Designing a minibinder for Pelosinus MazG

The target is MazG nucleotide pyrophosphohydrolase from Pelosinus, or possibly one domain of it: MNSKAELVELIQQLPEEKVAIAITLIKELQDKTESSEKTPDPIFDLMKAVIYAMNNSLYDLSIEAGRKEEKVLANRLESYRKRVSEAWEVYKK

The starting binder has 85 residues: EEEEEEEEEDEEEREERRRRNRFVLLLLVILLAAVALGGDDEAIERLIKIAAKNKPYMTDAQRELFDVAIEAYKTRPEFRKKNSD

A model of the two together, with the target as the first chain:
């Protein structure tokens, strides 16, 4: 089964508002793939920004959980932050 | 010992792999952004289901990011639900 065909099925299962957003992003990727050999990959740049935002959010939540004496939760959130950082380092290589 | 005739097949596989990587990466970008920015629970759950069907196509790093996103999503509802429905 081709990934393109699977995407169409996924779009049919999503709410139309979210489908429209996903289609727009995918169309931009398809158009830029033809001319983006010279430019950095825009999805990679978005992932980098999202990874940074996720780490900051996990850090803040871990601190808040620690202040509320939820040590198991705080440790789990810190573990997630470390895992995100490690996975990102492997991926970007 | 290397065969040049198989380079054409490698190029086609590289193109398919690039398309699959971009598709999976796009799914992960959307999922991670929704979790980090507080997207709707229904949207996040649908994205998780869609990405899970594509988990065999993920690299180890992508799978780890996917797994952490799910765990973070499950953990964050306690902090987001300070506002009662």
């Amino acid at each position: 089964m081709n990934s393109k065909a699977e995407l169409v099925e996924l779009i049919q299962q999503l709410p139309e508002e979210k489908v429209a957003i996903a289609i727009t992003l995918i169309k931009e990727l398809q158009d830029k793939t033809e001319s983006s050999e010279k430019t950095p990959d825009p999805i990679f740049d978005l992932m980098k920004a999202v990874i940074y935002a996720m780490n900051n959010s996990l850090y803040d939540l871990s601190i808040e959980a620690g202040r509320k004496e939820e040590k198991v939760l705080a440790n789990r959130l810190e573990s997630y932050r470390k895992r995100v950082s490690e996975a990102w380092e492997v991926y970007k290589k | 010992e290397e065969e040049e005739e198989e380079e054409e097949e490698d190029e086609e596989e590289r193109e398919e792999r690039r398309r699959r990587n971009r598709f999976v990466l796009l799914l992960l970008v959307i999922l991670l952004a929704a979790v980090a920015l507080g997207g709707d629970d229904e949207a996040i759950e649908r994205l998780i289901k869609i990405a899970a069907k594509n988990k065999p196509y993920m690299t180890d790093a992508q799978r780890e990011l996917f797994d952490v996103a799910i765990e973070a999503y499950k953990t964050r509802p306690e902090f987001r639900k300070k506002n009662s429905d």

The site is mostly helical. Binder helix 1 covers the hydrophobic target residues Met47, Val50 and Met54, while helix 3 runs from target Tyr91 past Arg83 and Tyr80 to Leu73. All structures and binding outcomes here come from computation, not measurement.

Each mutant is made from, and compared with, the best design so far, called the parent sequence. Residues belong to the binder unless marked as the target's.

Problem: In helix 3, Glu78 grazes target Leu73 and Lys82 has no steady partner. What do E78P and K82R do?

Solution: Predicted affinity decreases, and the mutant cannot be placed reliably on the target. Proline may disturb the helix, though this pair does not separate the mutations.

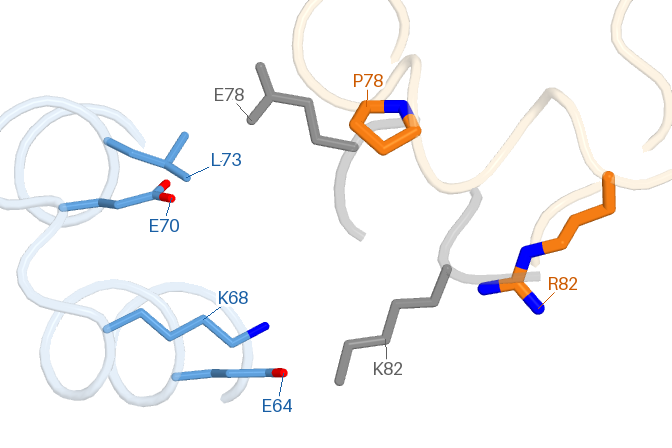
E78P and K82R on the parent's pose near target Glu70 and Leu73, with old side chains gray, new ones orange and target residues blue. Dashes in these pictures mark polar contacts in a single prediction; some don't hold up in repeat predictions, and the text doesn't count them.

Problem: Glu64 forms a salt bridge with target Arg83, and Phe79 rests against target Leu61, Glu64, Ala65 and Leu73. What follows from E64D with F79L?

Solution: Predicted affinity decreases, leaving no dependable pose. Both replacements keep their general chemistry but are smaller, so either may fall short of its partners.

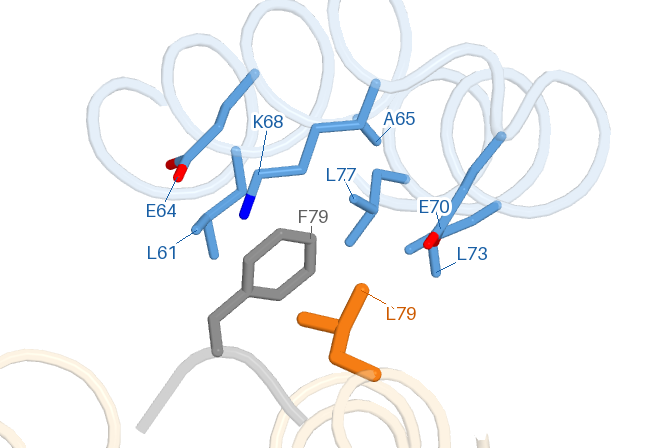
F79L on the parent's pose, among target Leu61, Ala65 and Leu73.

Problem: Neither Ile50 in helix 2 nor Asn83 in helix 3 touches the target consistently. Do I50E and N83H matter?

Solution: They increase predicted affinity, and both enter the parent sequence. The contacts do not explain why: His83 finds no stable partner, and Glu50 lies near the like charge of target Glu6.

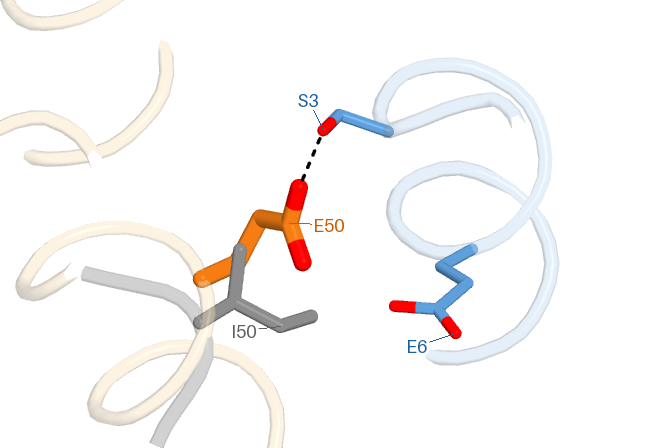
I50E near target Ser3 and Glu6.

Problem: Ala33 in helix 1 sits against target Val50. How does A33W fare?

Solution: Predicted affinity decreases sharply, and the binder's placement becomes uncertain. Tryptophan is probably too bulky for the space between the helices.

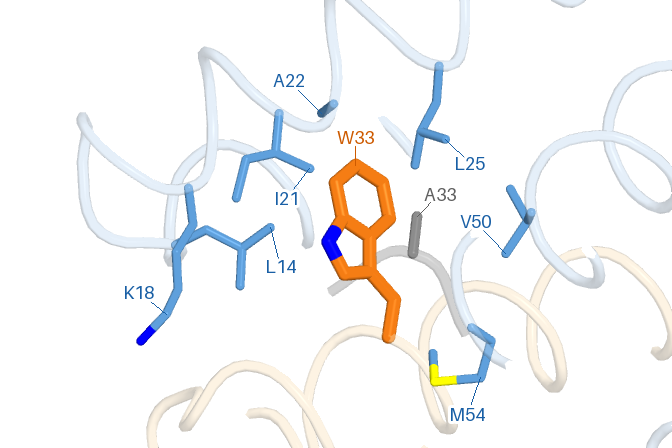
A33W with target Ile21, Val50 and Met54.

Problem: In the parent sequence, Phe23 contacts target Ser3 and Leu7, and Arg46 contacts target Leu10. What about F23H with R46I?

Solution: The pair decreases predicted affinity. The binder shifts, His23 holds no contact, Ile46 only brushes target Lys18, and Leu25 leaves target Met47. Lost hydrophobic packing is a plausible cause.

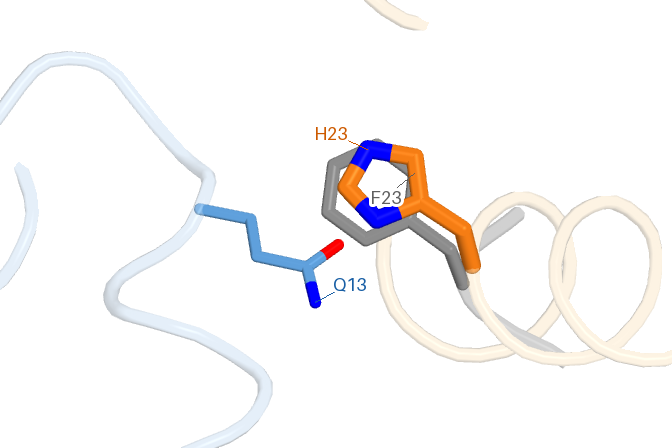
F23H with target Gln13.

Problem: Ala33 faces target Val50, while Ala61 in helix 3 meets target Val90 and Tyr91. What happens with A33S and A61V?

Solution: A large decrease in predicted affinity follows, with no trustworthy pose. Serine adds polarity and valine adds bulk at close hydrophobic contacts, so either could be responsible.

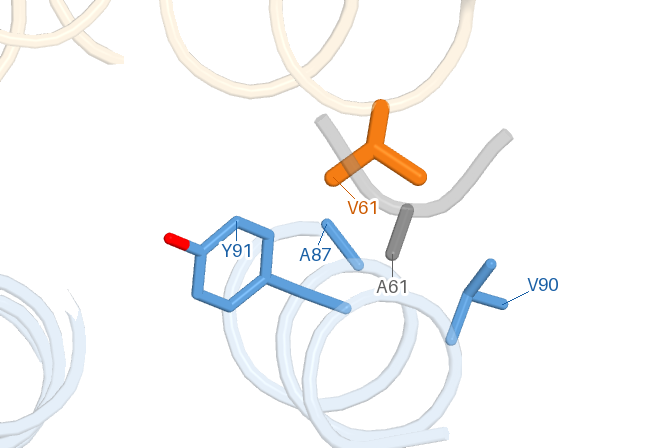
A61V beside target Ala87, Val90 and Tyr91.

Problem: Glu3 has no regular partner, whereas Phe23 lies on target Ser3 and Leu7. What comes of E3D with F23I?

Solution: Predicted affinity decreases. Neither new residue engages the target steadily. Isoleucine, like histidine, loses the contacts of Phe23, suggesting that its large nonpolar ring is useful here.

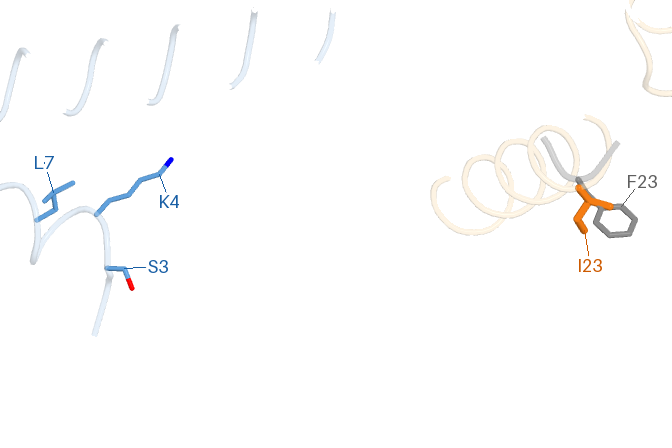
F23I near target Ser3, Lys4 and Leu7.

Problem: Glu1 makes no lasting contact, and Gln62 in helix 3 leans on target Tyr91. How do E1S and Q62M compare?

Solution: Predicted affinity increases, and this mutant becomes the parent sequence. Ser1 stays free and Met62 keeps the tyrosine contact. Methionine may suit an aromatic ring better than a polar amide does, although its effect is not isolated.

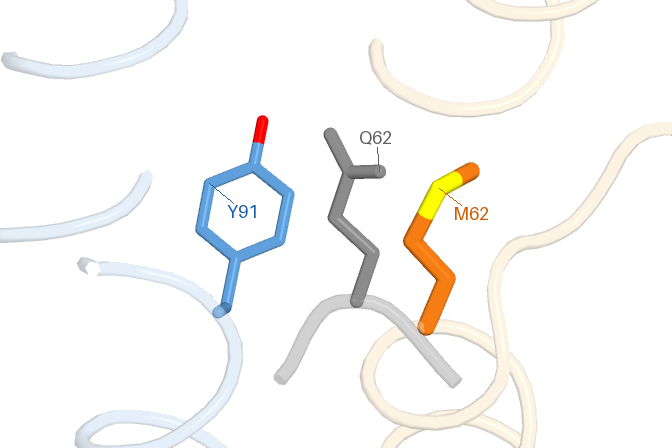
Q62M beside target Tyr91.

Problem: Thr75 hydrogen-bonds to target Tyr80, while Leu27 and Arg76 lack steady partners. What is the effect of L27K, T75D and R76L?

Solution: Together they increase predicted affinity, and all are carried forward. In a shifted pose, Asp75 keeps the hydrogen bond, touches target Leu73 and forms a salt bridge with target Arg76. Leu76 settles against target Leu61 and Leu77, while Lys27 remains unengaged. Charge pairing and added hydrophobic burial may both contribute.

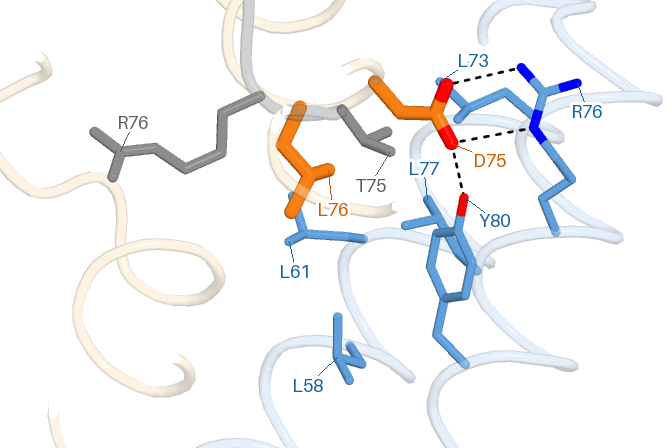
T75D and R76L among target Leu61, Arg76, Leu77 and Tyr80.

Problem: Arg22 forms a salt bridge with target Asp41, and Ala33 now only skims target Val50 and Met54. What do R22K and A33E bring?

Solution: They bring a decrease in predicted affinity. Lys22 keeps the bridge, but Glu33 presses a charge against those nonpolar residues, which is probably costly. Hydrogen bonds from the Ala36 backbone to target Ser57 and from Thr59 to target Tyr91 also disappear.

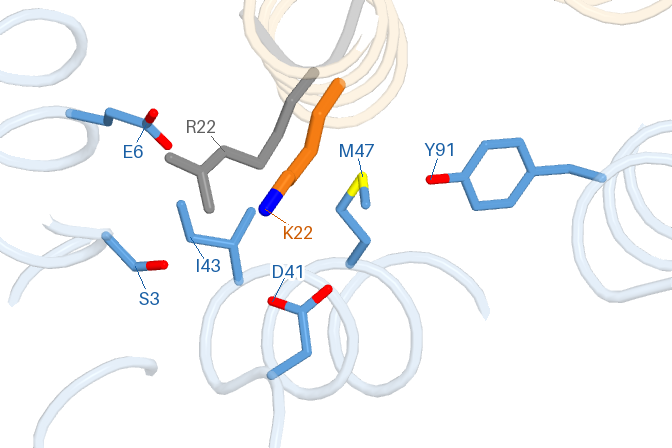
R22K near target Asp41 and Ile43.

Problem: Val68 nestles among target Tyr80, Arg83 and Val84, and Lys82 now pairs with target Glu70. Where do V68A and K82H lead?

Solution: Predicted affinity decreases greatly, and no clear binding arrangement emerges. Alanine may leave a cavity, and the mostly neutral histidine would be a poor partner for glutamate.

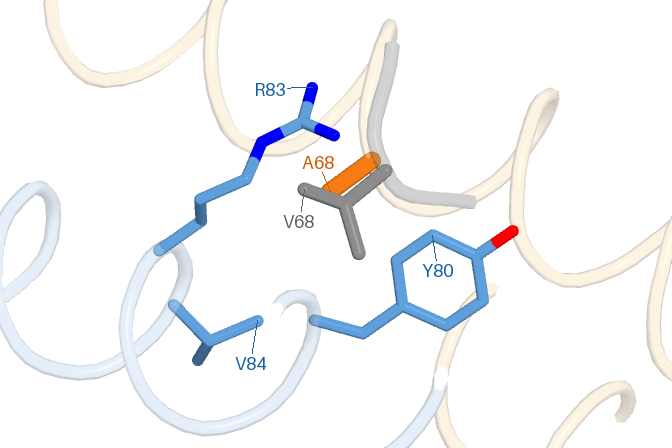
V68A on the parent's pose, beside target Tyr80, Arg83 and Val84.

Problem: Ala36 touches target Met54 and Leu58, and its backbone bonds to target Ser57. What if A36P accompanies V68I, at the valine facing target Tyr80, Arg83 and Val84?

Solution: Predicted affinity decreases steeply. Ile68 retains its neighbors, whereas Pro36 touches target Met54 and Ser57 without the hydrogen bond. Contacts along helix 1 rearrange, suggesting that proline distorts it.

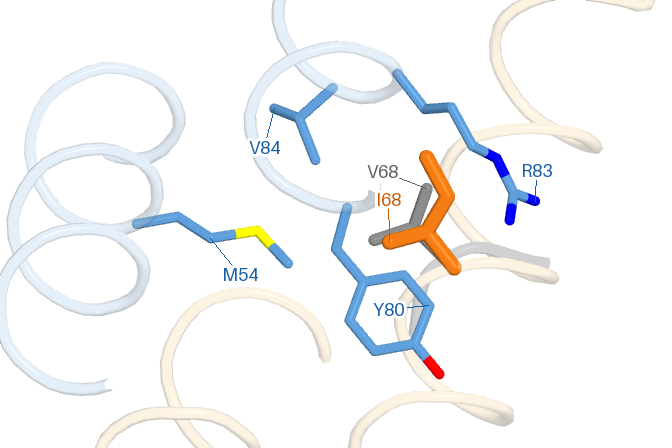
V68I with target Met54, Tyr80, Arg83 and Val84.

Problem: Arg22 and Glu64 form salt bridges with target Asp41 and Arg83, respectively. How does a mutant with R22H and E64W behave?

Solution: Its predicted affinity decreases substantially. His22 reaches target Met47 and hydrogen-bonds to target Tyr91, and Trp64 lies on target Glu86, Ala87 and Val90. Both bridges are gone, and the new contacts apparently cannot compensate.

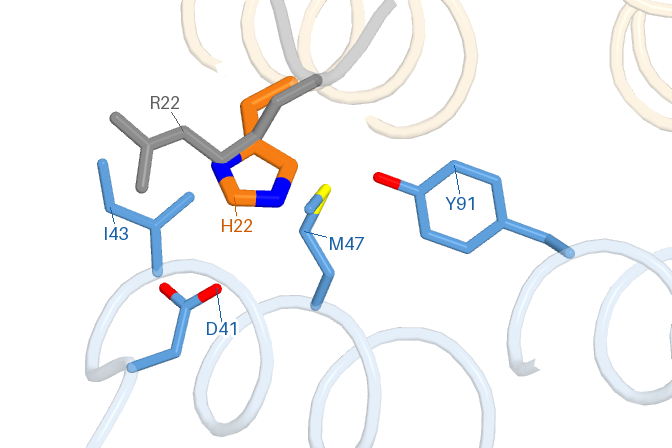
R22H among target Asp41, Met47 and Tyr91.

Problem: Val29 in helix 1 fits against target Met47, Val50 and Ile51, and loop residue Thr59 hydrogen-bonds to target Tyr91. What results from V29Y and T59N?

Solution: The result is a large decrease in predicted affinity. Tyr29 additionally reaches target Met54 and Trp88, but Leu25 loses that tryptophan and Asn59 makes no hydrogen bond. Crowding, the missing bond or both may be to blame.

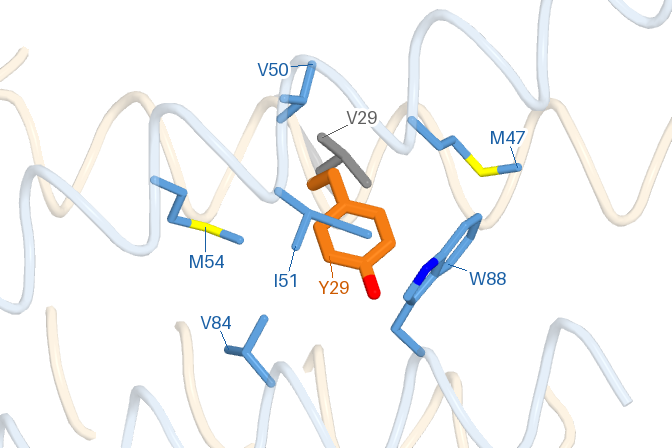
V29Y among target Met47, Ile51, Met54 and Trp88.

Problem: Lys82 forms a salt bridge with target Glu70. What does K82R do alone?

Solution: Predicted affinity increases, so Arg82 joins the parent sequence. The bridge persists, perhaps with better geometry from arginine's broad charged group. This casts suspicion on E78P in the first mutant, although the parent sequence has since changed.

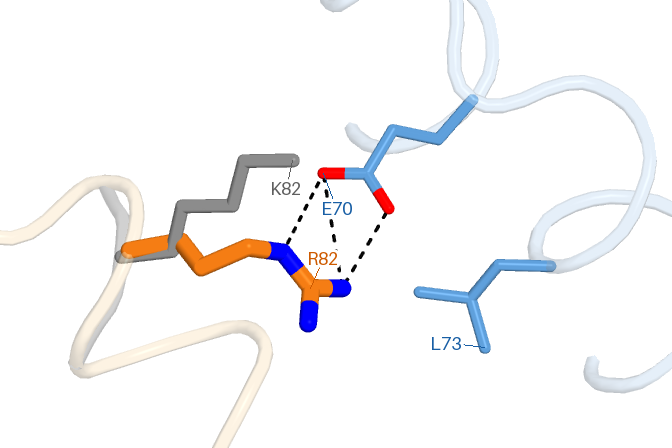
K82R near target Glu70 and Leu73.

Problem: Ala61 lies against target Ala87, Val90 and Tyr91, while Arg80 just reaches target Leu61. What happens with A61V and R80E?

Solution: Predicted affinity decreases sharply. Val61 keeps the same neighbors and Glu80 has no steady ones, but the binder moves, separating Arg22 from target Asp41 and Leu25 from target Trp88 and Tyr91. Valine may act as a wedge, which would fit both A61V mutants, though neither isolates it.

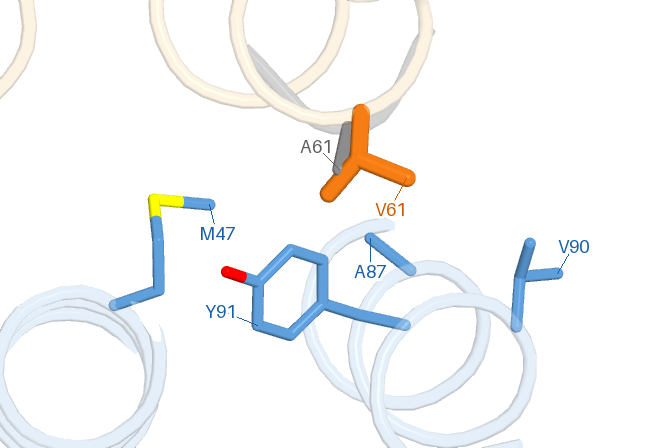
A61V with target Met47, Ala87, Val90 and Tyr91.

Problem: Val29 contacts target Met47, Val50 and Ile51, and Ala72 in helix 3 contacts target Tyr80. How do V29A and A72V fare?

Solution: This combination decreases predicted affinity. In an altered pose, Ala29 touches target Leu46 and Met47, and Val72 adds target Leu58. Either reduced packing at position 29 or extra bulk at 72 could explain it.

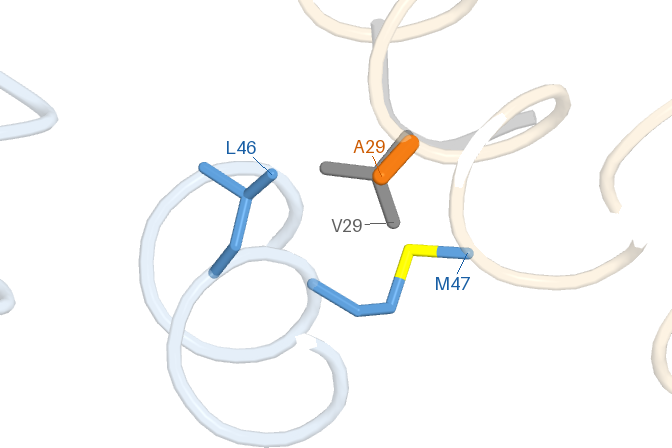
V29A beside target Leu46 and Met47.

Problem: With Ala72 resting on target Tyr80, what does A72V do by itself?

Solution: Predicted affinity again decreases. Val72 gains target Leu58, but the pose shifts, Leu25 loses target Trp88 and Leu26 loses target Met47. The larger side chain seems to nudge helix 1 out of place.

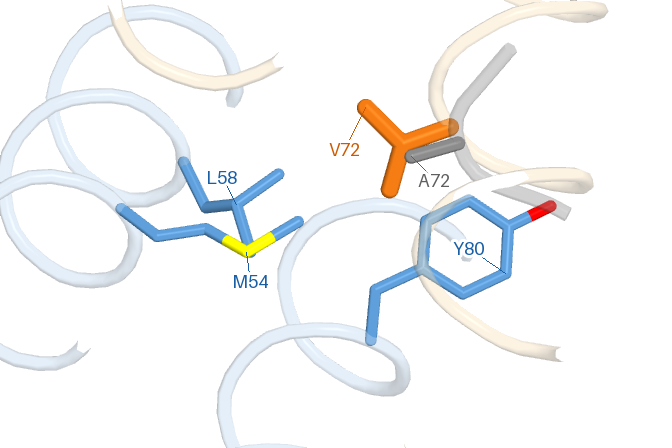
A72V among target Met54, Leu58 and Tyr80.

Problem: Val68 sits among target Tyr80, Arg83 and Val84. What does V68I do on its own?

Solution: Predicted affinity is essentially unchanged, and the parent sequence keeps valine. Ile68 has the same partners, so there appears to be room for it. That points to A36P as the likely problem in the earlier pair.

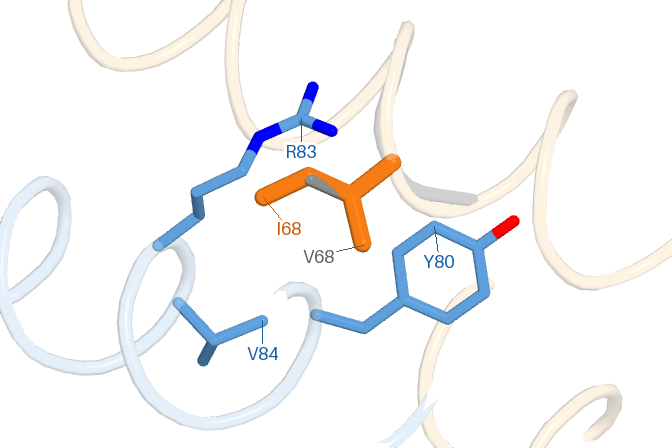
V68I beside target Tyr80, Arg83 and Val84.

The best design carries E1S, L27K, I50E, Q62M, T75D, R76L, K82R and N83H. Its interface is modelled with confidence, and its predicted affinity increases greatly over the start: SEEEEEEEEDEEEREERRRRNRFVLLKLVILLAAVALGGDDEAIERLIKEAAKNKPYMTDAMRELFDVAIEAYKDLPEFRKRHSD

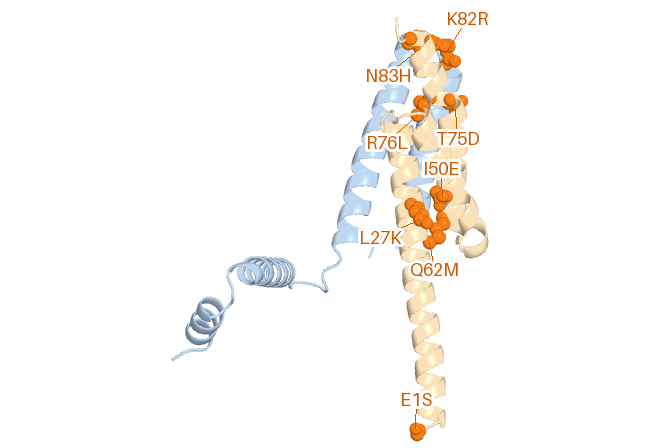
The final complex, with the target pale blue, the binder pale orange and side chains that differ from the start as orange spheres.

Against this target, the predictions favor a hydrophobic center built from modest side chains. Leu25, Leu26, Val29, Leu32 and Ala36 cover the target surface from Met47 to Leu58. Leu65 and either valine or isoleucine at 68 meet target Val84, while Leu76 and Phe79 extend the packing to target Leu61, Leu73 and Leu77.

Around that center, they favor complementary charges: Arg22 with target Asp41, Glu64 and Glu71 with target Arg83, Asp75 with target Arg76, and arginine over lysine at 82 with target Glu70. The favored design also has hydrogen bonds from the Ala36 backbone, Thr59 and Asp75 to target Ser57, Tyr91 and Tyr80, respectively.

The predictions disfavor enlarging Ala33, Ala72 and probably Ala61. On the evidence of combined mutations, they also discourage putting proline in the helices or trading salt bridges for bulk. A side chain that touches more of the target can still decrease predicted affinity, apparently by unsettling the rest of the interface.